Editing a nanobody against a probable Fe(2+)-trafficking protein

The target is a probable Fe(2+)-trafficking protein from Pseudomonadota: MARMVHCIKLNKEAEGLDFPPLPGDLGKKIWQNVSKEAWAGWLKHQTMLINENRLNMADPRARQYLIKQTEKYFFGDGADQAAGYVPPPAA

The starting nanobody, numbered sequentially along its chain, is: QVQLQESGGGLVQPGGSLRLSCAASGRSSSFYVDGWFRQAPGKGREFVASIDWDGSYTDYTDSVKGRFTISRDNAKNTMYLQMNNLKPEDTATYYCARLLAFTFTREAEFYEHWGQGTQVTVSS

Predicted complex (target, then binder):
Amino acid sequence: MARMVHCIKLNKEAEGLDFPPLPGDLGKKIWQNVSKEAWAGWLKHQTMLINENRLNMADPRARQYLIKQTEKYFFGDGADQAAGYVPPPAA
Amino acid sequence: QVQLQESGGGLVQPGGSLRLSCAASGRSSSFYVDGWFRQAPGKGREFVASIDWDGSYTDYTDSVKGRFTISRDNAKNTMYLQMNNLKPEDTATYYCARLLAFTFTREAEFYEHWGQGTQVTVSS
């Protein structure tokens, strides 16, 4: 029987993810509160952000940006829609 | 479009070792996670291990931890699975797969590109 979560994005009970999809506390929070269906929706949005902002795999700031956008999409005011990418400050 | 090709399968005795390779060709486009899955007859595809595009994060199913090592050589655009201390229950067709997203998942349905598979048989 599939693991069920109350999906905060869909506002209903839905099949959850089998494993935290990101490392750390954010990944655990997503695993506990976000359905497989809602996660798939985020991955489509993530692809849009990567393409529209021409994010570079070699740039560690791009990974940081995507982690921040994931958090905003599920737990904040919403992810960027398109050309809203602002590189994070250097650590 | 990304194309994946596995190699390195074969017949090996219990306790033996094999190294699988997954060569990627075509345009490298995006953030991605590569994985190894395996399928025994009559069963679904089972997650084995995954690695992100630069090797910063890896994940292993419990039954292979300490025996299998996933790695990559980006100069050769190739991912590897070193399999040590092989057991009969490791017998399966092994597939490499690529997920074109920044996500870590053990669920095969998220992976978008698949190789054709390479057979690993562990038998005396």

All structures and binding changes here are computed predictions, not experimental observations.

The first mutant is E107D, in the binder's CDR3. E107 forms a salt bridge with target K36 and hydrogen-bonds to the backbone of target D18, despite their like charges. Modelling suggests essentially unchanged binding, so the starting design remains the current lead. Aspartate loses the hydrogen bond but keeps the salt bridge, so charge may matter more than reach.

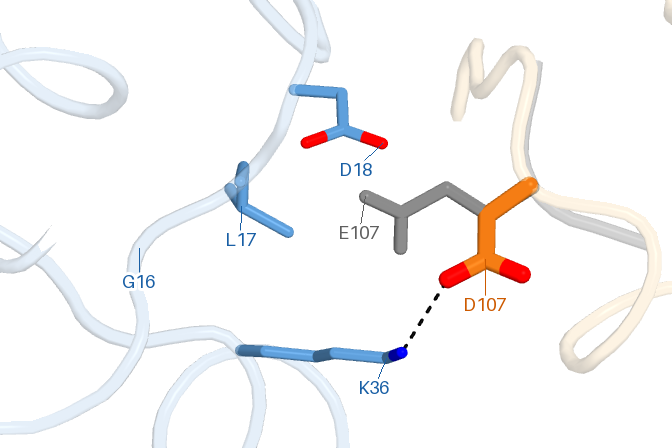
E107D beside target G16, L17, D18 and K36, with the old side chain gray, the new one orange and target residues blue. These views use one predicted model apiece and draw its polar contacts as dashes; the discussion ignores those that don't recur across predictions.

A101N changes a CDR3 alanine that just grazes target L43 and Q46. For this variant, predicted affinity declines sharply. No reliable pose emerges; perhaps a larger, polar group cannot fit against this helix.

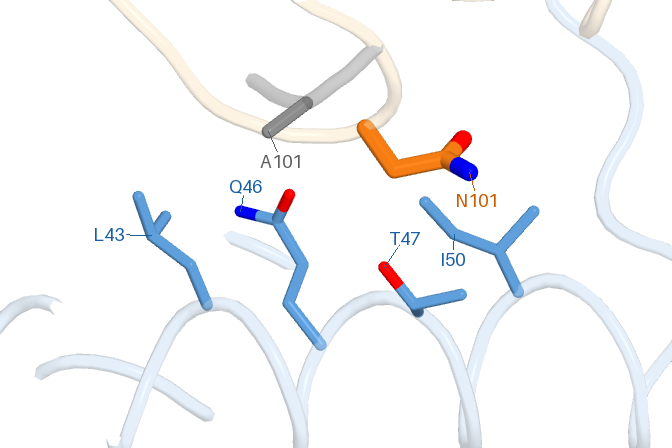
A101N laid onto the earlier pose, with target L43, Q46, T47 and I50.

The next mutant pairs S30V in CDR1 with S56W in CDR2. S30 brushes target I50 and M57, and S56 brushes target R63. Given both edits, the binder is predicted to bind better, and this becomes the current lead. V30 hardly meets the target, whereas W56 packs against target P23, R63 and I67. That added surface is a plausible cause, though this mutant alone cannot separate the edits.

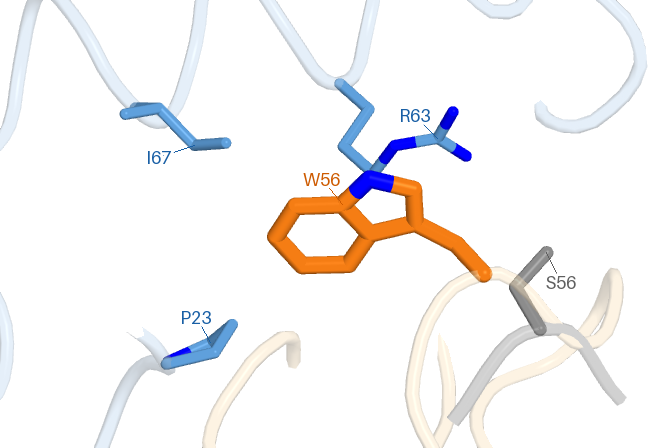
S56W with target P23, R63 and I67.

Y57V replaces a CDR2 tyrosine resting on target P23. Carrying it, the binder is predicted to interact far more weakly than the current lead. Valine still reaches P23, but binder W53 loses its packing on target R63, hinting that the tyrosine supports the surrounding loop.

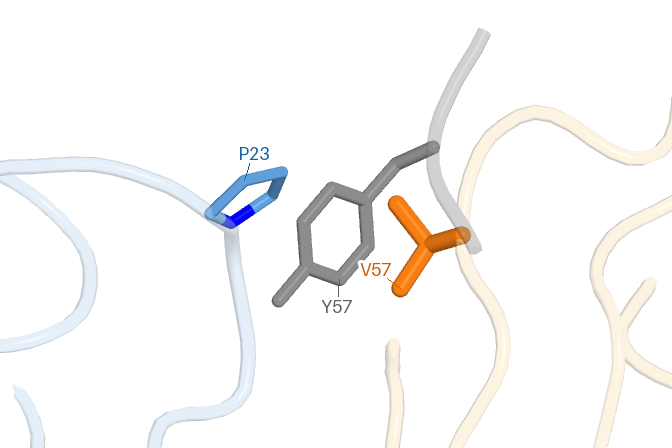
Y57V with target P23.

F31I and F104I come together. In CDR1, F31 lies against target I50, L55, N56, M57, A62 and L66; in CDR3, F104 packs on target P21 and P23 and makes a backbone hydrogen bond with P21. The pair severely compromises computed affinity. There is no dependable pose. Branched isoleucine may be a poor substitute for a flat ring, but either site could be responsible.

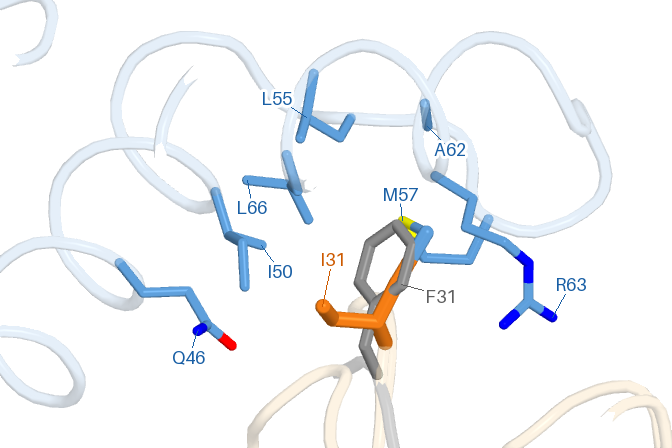
F31I with target Q46, I50, L55, M57, A62, R63 and L66.

Y57L returns to the binder tyrosine on target P23. Predicted engagement of the target falls steeply. Leucine makes no stable contact, and binder W56 loses target P23 and I67. Both aliphatic replacements disturb a neighbouring tryptophan, which suggests that hydrophobicity alone cannot replace this ring.

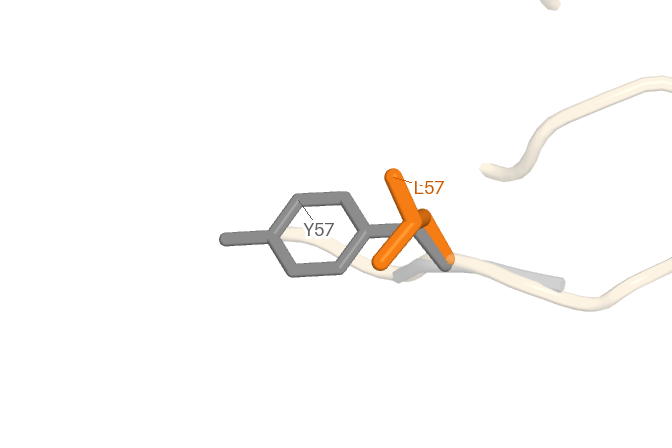
Y57L, with the old binder laid onto the new pose and no target residue close enough to draw.

Next, D54E accompanies F102L. D54, in CDR2, forms a salt bridge with target R63. F102, in CDR3, sits among target L22, R63, L66 and I67, its backbone hydrogen-bonded to Q46. Modelling the pair suggests much poorer binding. With no trustworthy pose, the contacts cannot tell us which edit matters.

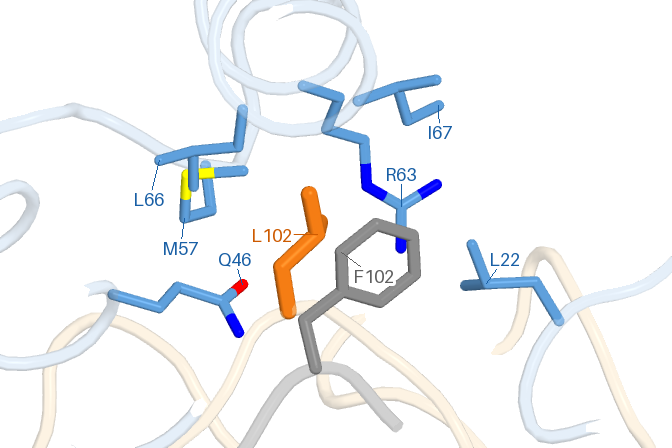
F102L in the double mutant, with target L22, Q46, M57, R63, L66 and I67.

F102L alone tests that same largely hydrophobic pocket. Predicted affinity declines. Leucine keeps the hydrogen bond to target Q46 and packing on L66 but loses L22, R63 and I67, so it probably underfills the site. The pair fared worse still, implying that D54E carries its own cost despite preserving the charge.

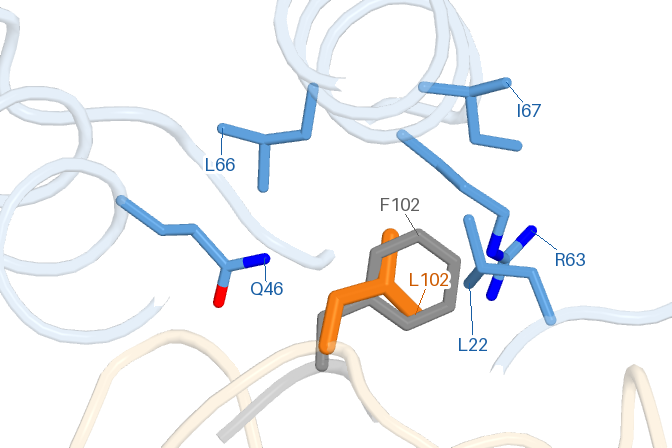
F102L with target L22, Q46, R63, L66 and I67.

W56S restores the serine in place of the tryptophan covering target P23, R63 and I67. With this edit, the binder is expected to bind worse. Serine only skims R63. Since binder V30 is still present, this supports crediting the tryptophan for the earlier gain.

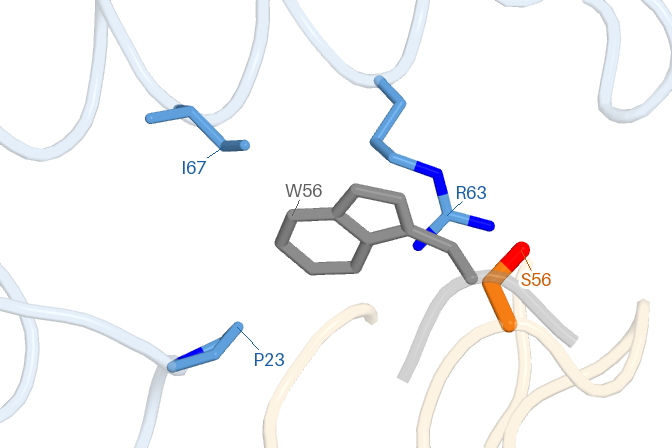
W56S with target P23, R63 and I67.

T105H alters a CDR3 threonine in marginal contact with target D18. The modelled interaction is far weaker than that of the current lead. No convincing pose forms, and that faint contact does not explain the loss; histidine may crowd the site or reshape the loop.

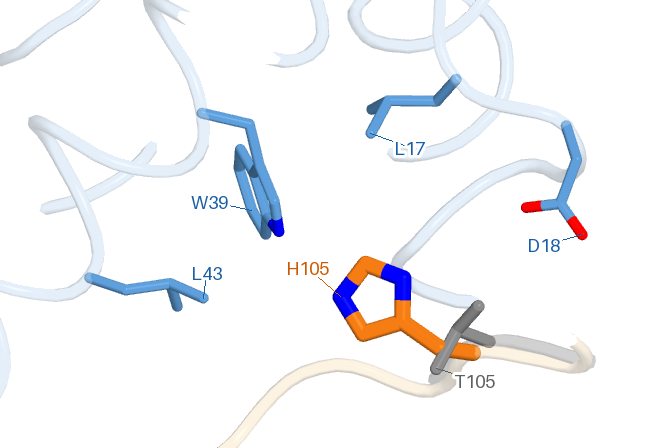
T105H laid onto the earlier pose, with target L17, D18, W39 and L43.

W56E and F104R put charges in place of two binder rings, one on target P23, R63 and I67, the other on P21 and P23. Together they lower predicted affinity. E56 scarcely reaches R63, while R104 keeps the backbone hydrogen bond and packs along target F19, P21 and P23. Losing the tryptophan could account for the decline, but the arginine's own effect is unresolved.

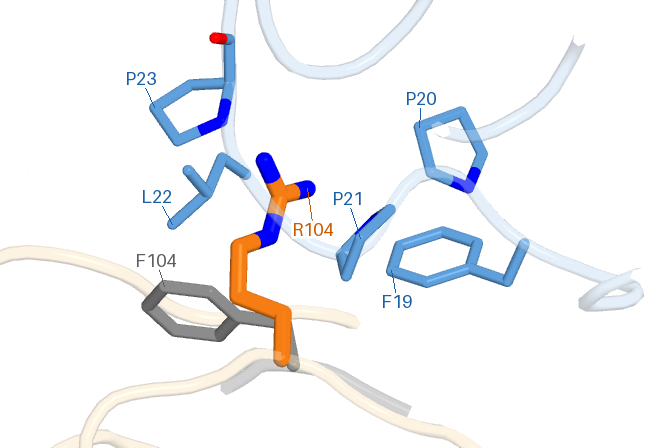
F104R with target F19, P20, P21, L22 and P23.

D54Q neutralises the binder aspartate paired with target R63. Computed engagement weakens greatly. No reliable pose remains. Taken with the D54E double mutant, this suggests that the site needs both the negative charge and the short side chain.

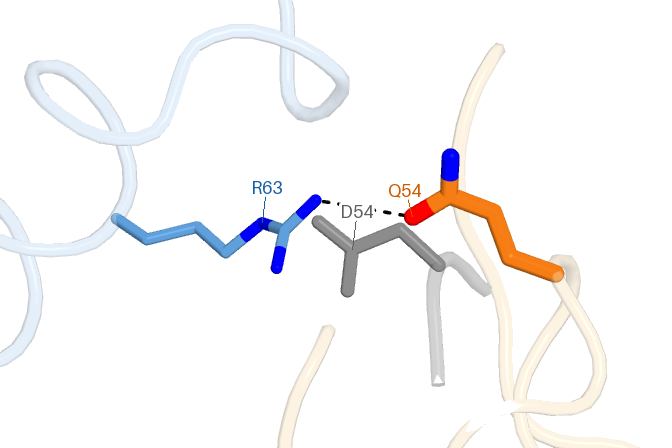
D54Q with target R63.

F102W changes the binder ring that sits among target L22, R63, L66 and I67. Modelling suggests better binding, and the edit joins the current lead. Tryptophan keeps those partners and the backbone bond to Q46, probably filling the pocket more completely. Nearby contacts shift: binder T103 and E107 gain hydrogen bonds to the backbones of target P21 and D18, respectively, while E107 trades its K36 salt bridge for packing. Binder W56 also loses I67, and F104 its packing on P21.

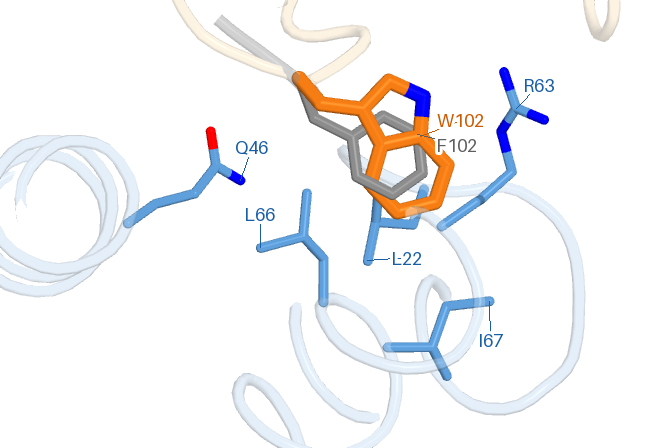
F102W with target L22, Q46, R63, L66 and I67.

W53H and Y57R both fall in CDR2. W53 packs on target M57 and R63 and hydrogen-bonds to the M57 backbone, while Y57 rests on target P23. For this variant, predicted affinity drops steeply. No pose is convincing. Losing the tyrosine has been costly before, so the share due to W53H is unknown.

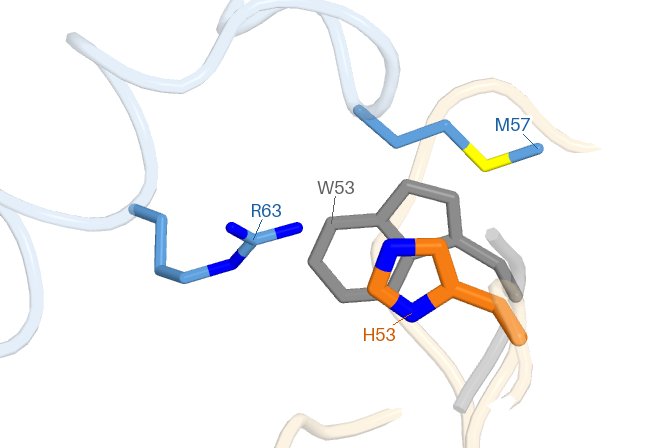
W53H with target M57 and R63.

E107N replaces the binder glutamate that now packs on target L17, D18 and K36 and bonds to the D18 backbone. Given this edit, the binder is predicted to bind much worse. Asparagine merely brushes K36, and binder F110 loses target L17 and W39. Similarly sized aspartate was tolerated in the starting design, so negative charge near K36 probably matters even without a formal salt bridge.

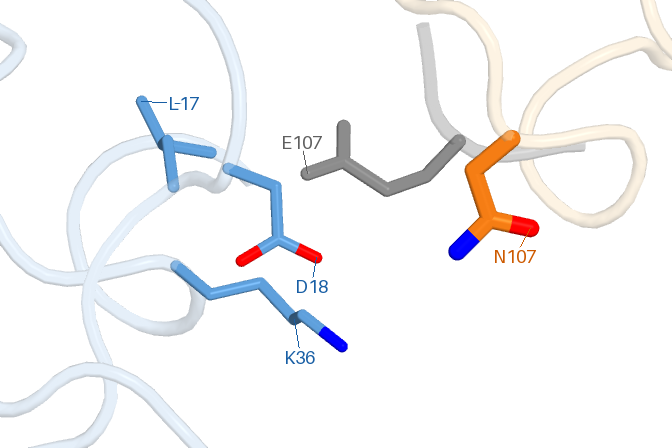
E107N with target L17, D18 and K36.

F110V shrinks a CDR3 ring lying against target L17, K36, W39, A40 and L43. The predicted interaction is weaker than that of the current lead. Valine holds no lasting contact and is presumably too short to span this patch.

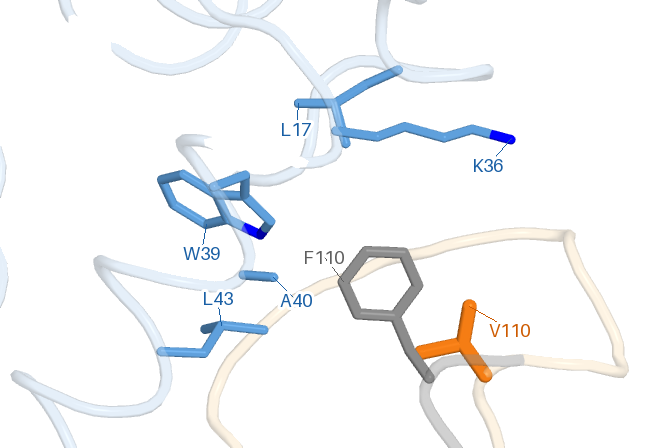
F110V with target L17, K36, W39, A40 and L43.

The best design overall carries S30V, S56W and F102W, and is predicted to bind far better than the start, with a confidently modelled interface: QVQLQESGGGLVQPGGSLRLSCAASGRSSVFYVDGWFRQAPGKGREFVASIDWDGWYTDYTDSVKGRFTISRDNAKNTMYLQMNNLKPEDTATYYCARLLAWTFTREAEFYEHWGQGTQVTVSS

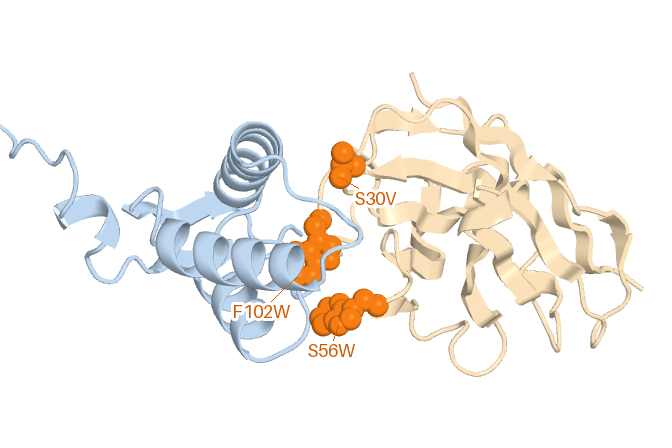
The final complex, with the target pale blue, the binder pale orange and the changed side chains as orange spheres.

For this target, the predictions favor large aromatic side chains on its hydrophobic patches. At binder position 102, tryptophan beats phenylalanine, which beats leucine, in the pocket of target L22, R63, L66 and I67. Binder W56 and Y57 suit target P23, and F110 suits the patch around target W39 and L43. Binder F31 and W53, around target M57, and F104, on the proline-rich loop, also look worth keeping, although none was changed alone.

The predictions also favor acids facing the target's basic residues: aspartate at binder 54, alongside D52, for target R63, and an acid at binder 107, alongside E109, near target K36. Binder A101 and T105 seem best left small, however slight their contacts first appear. The changes to avoid are trading interface rings for smaller aliphatic groups, neutralising the acids at 54 and 107, and adding polar bulk at 101 or 105.